# Review of a minibinder against a Mesorhizobium SDR family oxidoreductase

The surface covered by the binder consisted of an exposed strand edge and the helices on either side of it, on an SDR family oxidoreductase from an unclassified Mesorhizobium. It was largely hydrophobic, with charged residues at its rim. All structures and binding outcomes here were computed rather than measured, and they may be mistaken.

Target sequence: MRGYFTVVQAASHRLSPTGSIVMMCGAAAVRPPAMGFSLLAAEGASIPGFGKALARELSPVRVTVVMAGLVDTPINSARREQSAKWAETSLPARRFGQPEDLADAIIFAMRNPYTTGGILVVDGGLLIA

Starting binder, 87 residues: RRRRLLRLLAEIIRRYFFGGWMNVIAFDDDDDDDDDDDKVAVAVRPPGSDDATIFVFNLKTDKPRRKTVDDDDLYFGLDELLDLFDN

Structure prediction before any mutation:
């Protein structure tokens, strides 16, 4: 909780009106028997709420939350082959996500001047799988 | 440059995103100057860690600067790194 609020507080006196903030959280908590939000602790579960509040408080600085699905990162490395096979058969995207998928979405949110206050879901369809 | 930003963000995610939290803060826009002056800070902390790693980069210049700070010192560590944007 304190960490990402502290980062925003430290940056706030340096941001111009055209500056932007992107905060990431995970989507895995919605999958039975998924425990993704519990693994991220209460800090992770609160991120969408903080994103909305910050977008309002720091206006016109834009604040967007990117919600990540199943992506090939260290948290998923232990079962990479199983996760990749499951993704190919079960996700609407029919593939494992890559860090580049998230990076591209983060850059869009950073630079799109009408995007603020919301959640950009980048999950290959995980939430509806 | 957008290509360089994408590669840097992807690498940070690939190496440091353990499912904790990550903030990306952009300090520039493209309406003032050359498109070369993007200044970005990225803070990432693994879940359960007392430490966060902060990357600060100007896409026009050197490789990212990096500092690991504990949670109580995060504000001062980021503020010090942001002073580098003016140099």

The binder's first strand paired with target Ser20 to Met24. Its first helix lay along target Pro99 to Ile107, and its second along target Gly3 to Arg14. Each variant was made from the best design so far, called the current lead.

Variant 1. With Ile13 to Thr, Phe18 to Val and Ala43 to Pro, the modelled complex seemed far more loosely bound. Ile13 had packed against target Pro99, Leu102 and Ala103, Phe18 against Pro74, and Ala43 against Val7. The variant could not be placed reliably on the target. Smaller side chains and a proline in the second strand were all plausible causes, and the starting design remained the current lead.

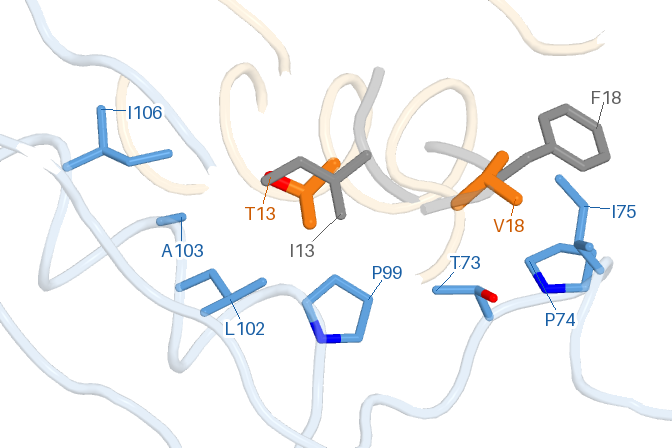
Ile13 to Thr and Phe18 to Val near target Pro74, Pro99, Leu102 and Ala103, with old side chains gray, new ones orange and target residues blue. Dashes in these pictures mark polar contacts in a single prediction; the text follows the consensus of the predictions, so the two can differ.

Variant 2. Asn23 to Ile was a predicted improvement on the current lead. In the first strand, Asn23 had touched target Tyr4 and hydrogen-bonded to its backbone. Isoleucine packed against Tyr4, Val7, Ile21 and Met23, while binder Met22 gained a backbone hydrogen bond to Tyr4. A branched, nonpolar residue probably suited this greasy site well enough to outweigh contacts lost by binder Ile25 and Ala43. The edit was carried forward.

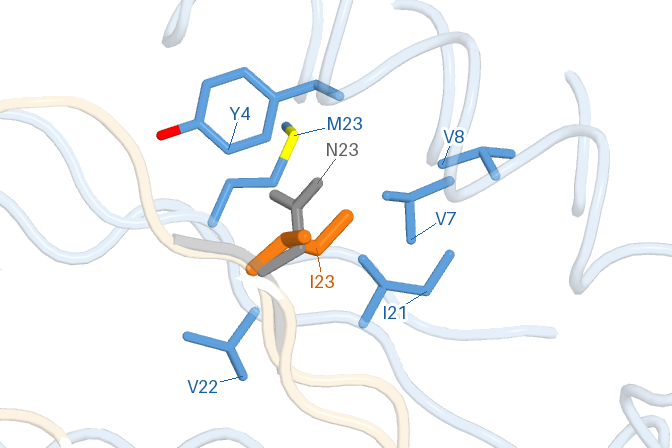
Asn23 to Ile among target Tyr4, Val7, Ile21 and Met23.

Variant 3. After Leu5 to Met, Asp83 to Met and Asp86 to Trp, the complex was predicted to hold about as before. Met5 kept leucine's contact with target Ile107 but not with Met110. Both edits in the second helix removed salt bridges to target Arg14, which suggested that these two were dispensable, perhaps because binder Asp79 offered another. The edits were not kept.

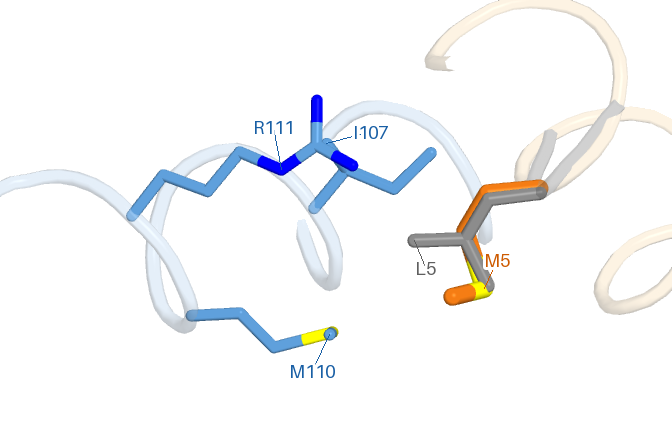
Leu5 to Met near target Ile107 and Met110.

Variant 4. Taken on its own, Asp29 to Ser appeared neutral for predicted binding. The loop aspartate had no lasting target contact, whereas serine touched target Thr18 and made backbone hydrogen bonds with it. Such bonds may merely have replaced bonds to water, and the current lead stood.

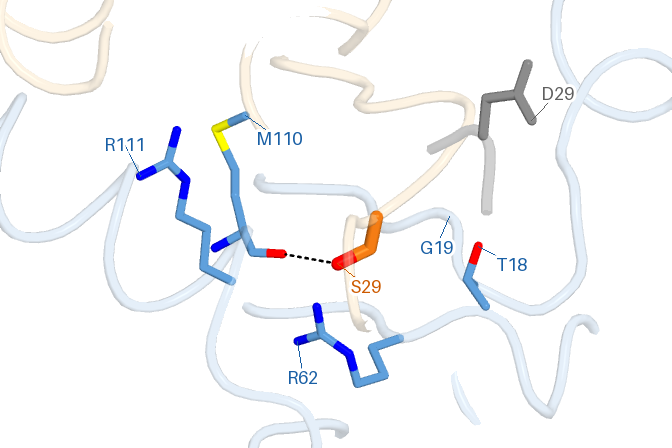
Asp29 to Ser near target Thr18 and Gly19, with the old binder overlaid on the new pose.

Variant 5. With Val24 to Leu, Phe27 to Asp and Asp28 to Thr, the modelled complex seemed more loosely bound. Leu24 preserved the strand pairing and the packing on target Ile106 and Met110, and Thr28 bonded to the backbone of target Thr18. Asp27 hydrogen-bonded to target Ser16 but lost the ring's contacts with Ala11 and Arg14. Losing that nonpolar cover was a likely cost, though it was not tested alone. The edits were dropped.

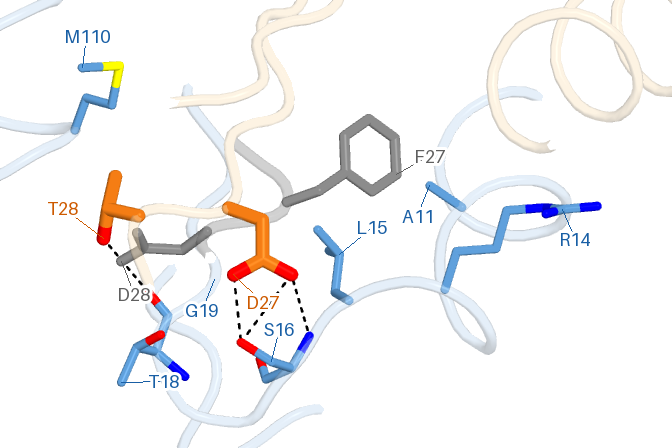
Phe27 to Asp and Asp28 to Thr near target Ala11, Arg14, Leu15, Ser16 and Thr18.

Variant 6. Arg2 to Trp brought no predicted change from the current lead. At the start of the first helix, arginine had formed a salt bridge with target Asp104 and touched Ile107, but sat near the like charge of Arg111. Tryptophan packed on Ile107 and Arg111. Losing an attraction and a repulsion together may have evened out, and Arg2 stayed.

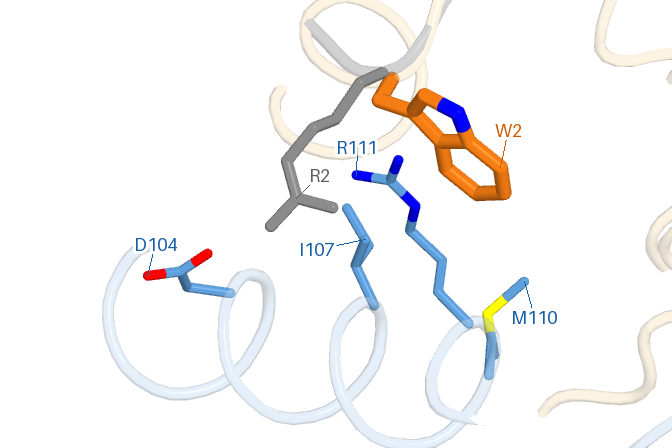
Arg2 to Trp near target Asp104, Ile107 and Arg111.

Variant 7. After Ala10 to Thr, the complex was expected to be about as stable as before. Both residues rested on target Pro99 and Glu100 from the first helix. The slightly larger side chain found no new partner and was not adopted.

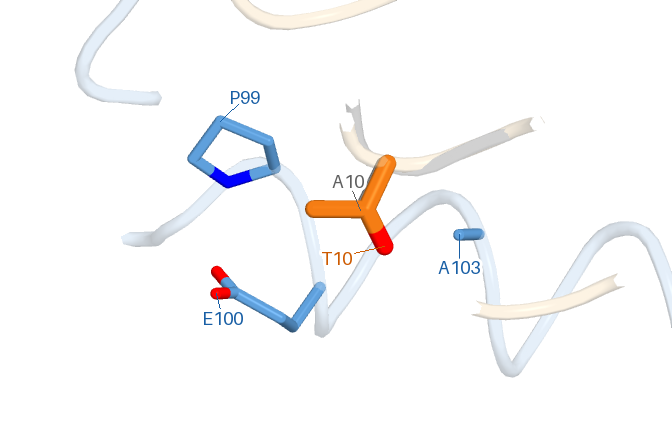
Ala10 to Thr near target Pro99 and Glu100.

Variant 8. Together, Leu5 to Asp, Arg45 to Leu and Leu78 to Phe appeared to disfavor predicted binding strongly. Asp5 gained a salt bridge to target Arg111 but left Met110 and put a charge against Ile107. Phe78 shifted from target Val7 and Ala10 to Thr6 and Val7. In the second strand, Leu45 reached target Gly3 and Tyr4, where arginine had made no lasting contact, while binder Trp21 lost Gly3 and Val7. Either the misplaced charge or the disturbed packing could have been responsible, and none of the edits was kept.

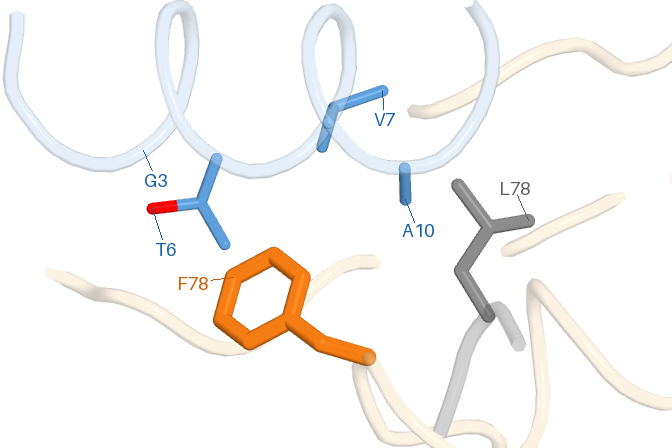
Leu78 to Phe near target Thr6, Val7 and Ala10.

Variant 9. With Leu6 to Thr, Asp28 to Thr and Tyr75 to Phe, the modelled complex seemed about as tightly bound. Thr6 only grazed target Asp104 and Ile107, on which leucine had packed, while Thr28 gained a hydrogen bond to the backbone of target Thr18. Phe75 kept tyrosine's contacts with target Gln9 and Ala10, suggesting that the hydroxyl mattered little. Small gains and losses may have cancelled, and the current lead was retained.

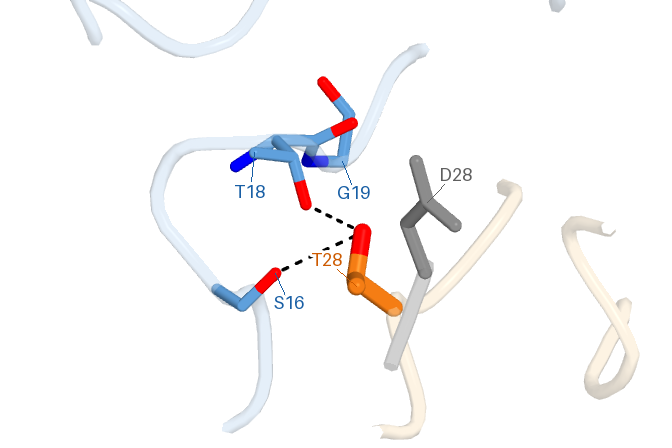
Asp28 to Thr near target Ser16, Thr18 and Gly19.

Variant 10. Asp28 to Asn came out level with the current lead in predicted binding. Aspartate had only brushed the target loop, whereas asparagine hydrogen-bonded with Ser16 and Thr18 and packed on Thr18 and Gly19. Binder Ile25 meanwhile lost target Val7 and Ala11. Extra bonds to this loop again brought no net benefit, and Asp28 stayed.

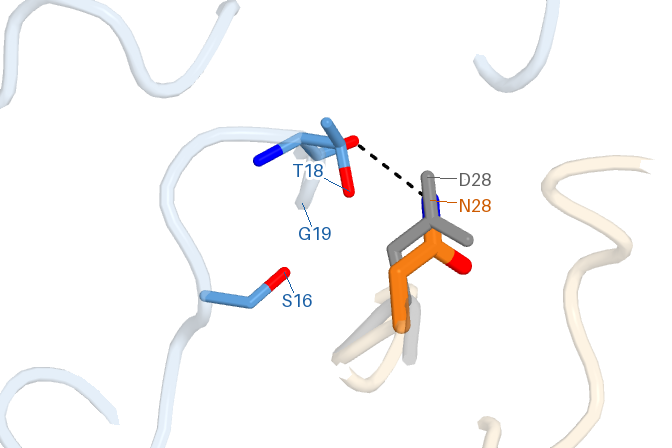
Asp28 to Asn near target Ser16, Thr18 and Gly19.

Variant 11. Owing to Leu6 to Tyr, the predicted complex weakened. Tyrosine added target Glu100 and Ala103 to leucine's contacts with Asp104 and Ile107, but binder Arg2 lost its hold on Ile107. The ring may have been too bulky between the two helices, and it was discarded.

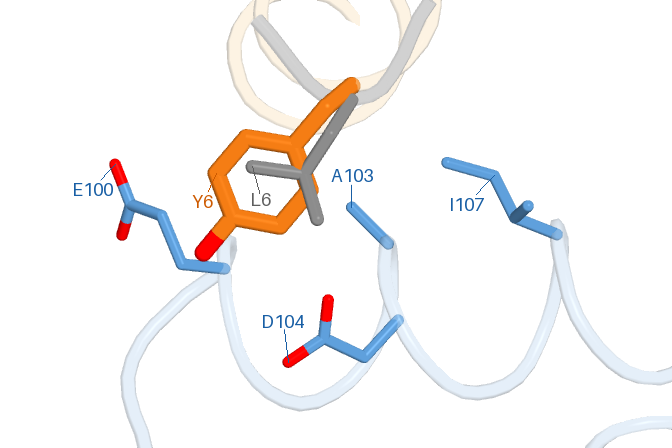
Leu6 to Tyr near target Glu100, Ala103, Asp104 and Ile107.

Variant 12. By itself, Asp79 to Leu appeared to leave predicted binding unchanged. It traded a salt bridge with target Arg14 for packing on target Ala10. Neighboring aspartates in the second helix probably covered for the lost charge. The edit was not kept.

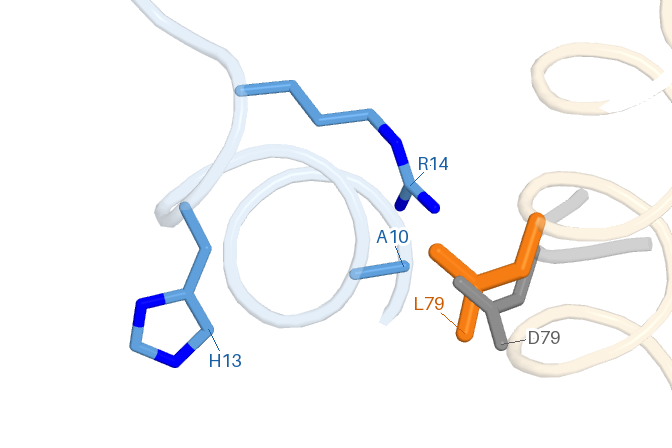
Asp79 to Leu near target Ala10 and Arg14.

Variant 13. With Leu5 to Met, Leu6 to Ile and Arg45 to Lys, the modelled complex seemed more tightly bound. Ile6 added target Glu100 to the contacts with Asp104 and Ile107, while Met5 retained Ile107 and lost Met110. Lys45, like arginine, stayed clear of the target. Binder Arg2 gained a hydrogen bond to the backbone of target Asp104 and no longer sat close to Arg111, although binder Lys39 approached the like charge of target Arg14. The first helix may have seated better, but no single edit could be credited. All three entered the current lead.

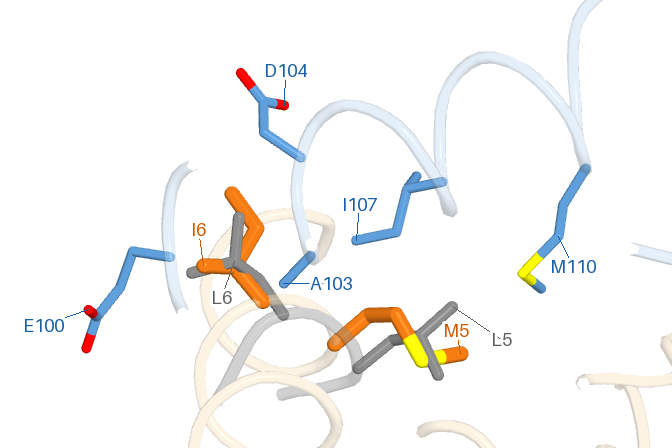
Leu6 to Ile and Leu5 to Met near target Glu100, Asp104, Ile107 and Met110.

Variant 14. Lys45 to Phe was a predicted regression from the current lead. Unlike lysine, the ring packed on target Gly3 and Tyr4. Binder Trp21 lost Gly3 and picked up target Glu43 and Ile47, and binder Arg2 and Ile6 gave up their recent gains. As with leucine here, a nonpolar residue seemed to compete with Trp21 for the same surface. Lys45 stayed.

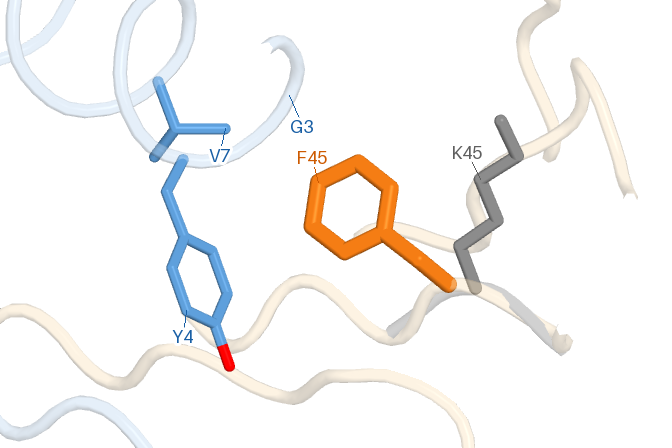
Lys45 to Phe near target Gly3 and Tyr4.

Variant 15. After Arg2 to Trp, this time on the newer lead, the predicted complex held much as before. The salt bridge and hydrogen bond to target Asp104 gave way to packing on Arg111, and contact with Ile107 persisted. The broad ring apparently made up for the polar bonds without bettering them, so it was not adopted.

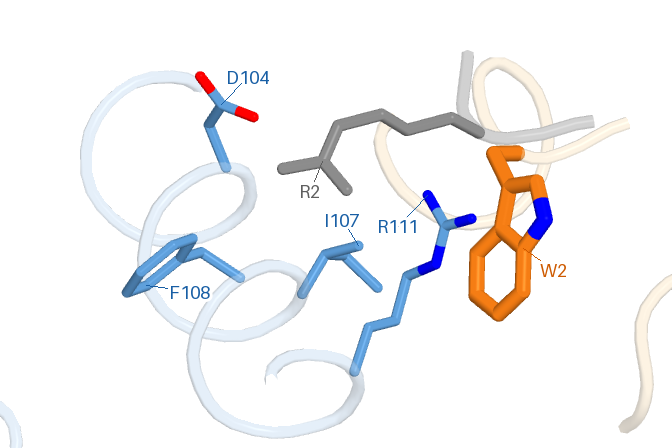
Arg2 to Trp near target Asp104, Ile107 and Arg111.

Variant 16. In combination, Met5 to Val, Ile6 to Arg and Lys45 to Phe appeared to disfavor predicted binding. Val5 still touched target Ile107. Arg6 kept isoleucine's contacts and formed a salt bridge with target Asp104, but binder Arg2 lost both Asp104 and Ile107. Phe45 reached target Gly3 and Val7. Since that edit had been unfavorable alone, the helix edits could not be blamed with confidence. All three were dropped.

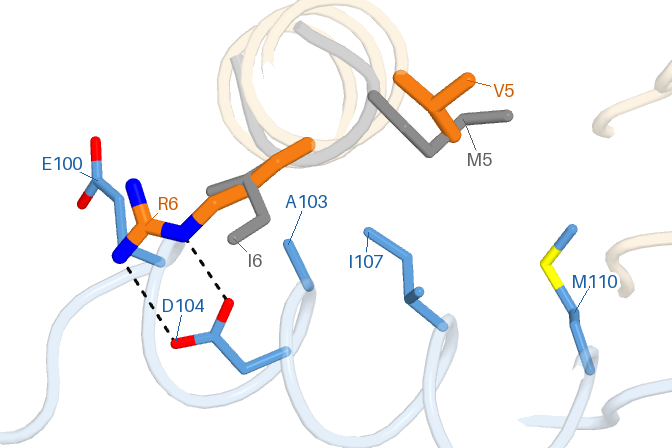
Ile6 to Arg and Met5 to Val near target Glu100, Asp104 and Ile107.

Variant 17. With Arg2 to Trp, Ala10 to Thr and Trp21 to Leu, the modelled complex seemed more loosely bound. Trp2 again exchanged target Asp104 for Arg111, and Thr10 stayed on Pro99 and Glu100. In the first strand, Leu21 kept target Gly3 and Tyr4 but lost Val7, as did binder Ile25, and binder Ile6 lost target Glu100 and Asp104. The first two edits had each been neutral alone, which pointed to Leu21 without excluding a combined effect. The variant was set aside.

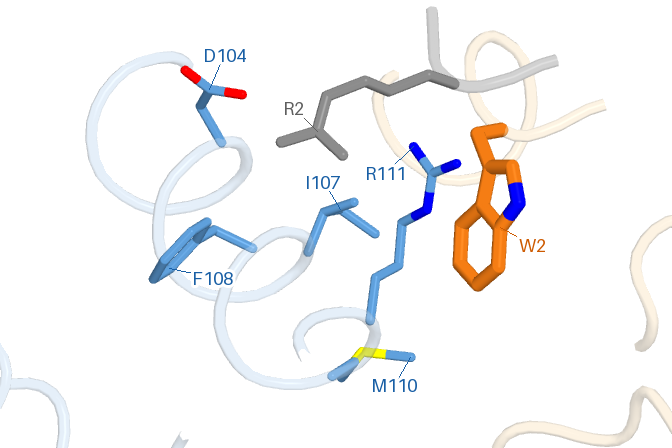
Arg2 to Trp near target Asp104, Ile107 and Arg111.

The best design overall was variant 13, carrying Leu5 to Met, Leu6 to Ile, Asn23 to Ile and Arg45 to Lys. Its interface was modelled with confidence, and its predicted binding was far better than that of the starting design.

Final binder: RRRRMIRLLAEIIRRYFFGGWMIVIAFDDDDDDDDDDDKVAVAVKPPGSDDATIFVFNLKTDKPRRKTVDDDDLYFGLDELLDLFDN

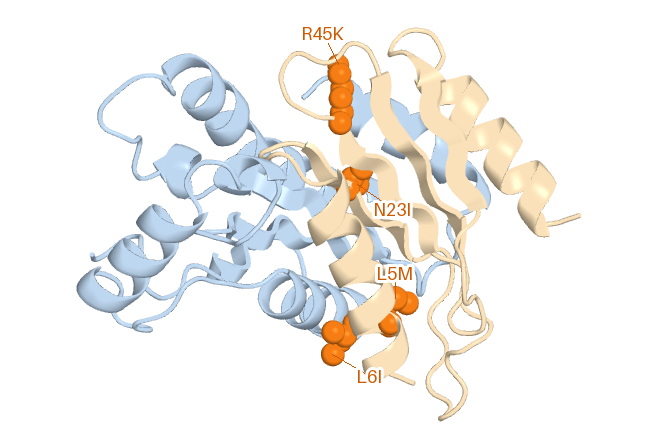
The final complex, with the target pale blue, the binder pale orange and side chains that differ from the start as orange spheres.

The predictions favored a binder that paired with the target's strand edge through positions 22, 24 and 26 and covered the hydrophobic surface on both sides. The clearest preference was for a branched, nonpolar residue at binder position 23, against target Tyr4, Val7, Ile21 and Met23. Grouped edits gave weaker support for keeping aromatics at 18, 21 and 27 and isoleucine at 13. Against target Ile107, the favored design had methionine at 5 and a medium-sized aliphatic residue at 6.

At the rim, the predictions tolerated arginine or tryptophan at binder position 2 and the loss of one or two salt bridges to target Arg14, and gave no reward for extra hydrogen bonds around target Thr18. They argued against tyrosine at binder position 6 and against bulky nonpolar residues at 45, where lysine or arginine left room for Trp21. With less certainty, they also argued against aspartate at 5 or 27 and proline at 43.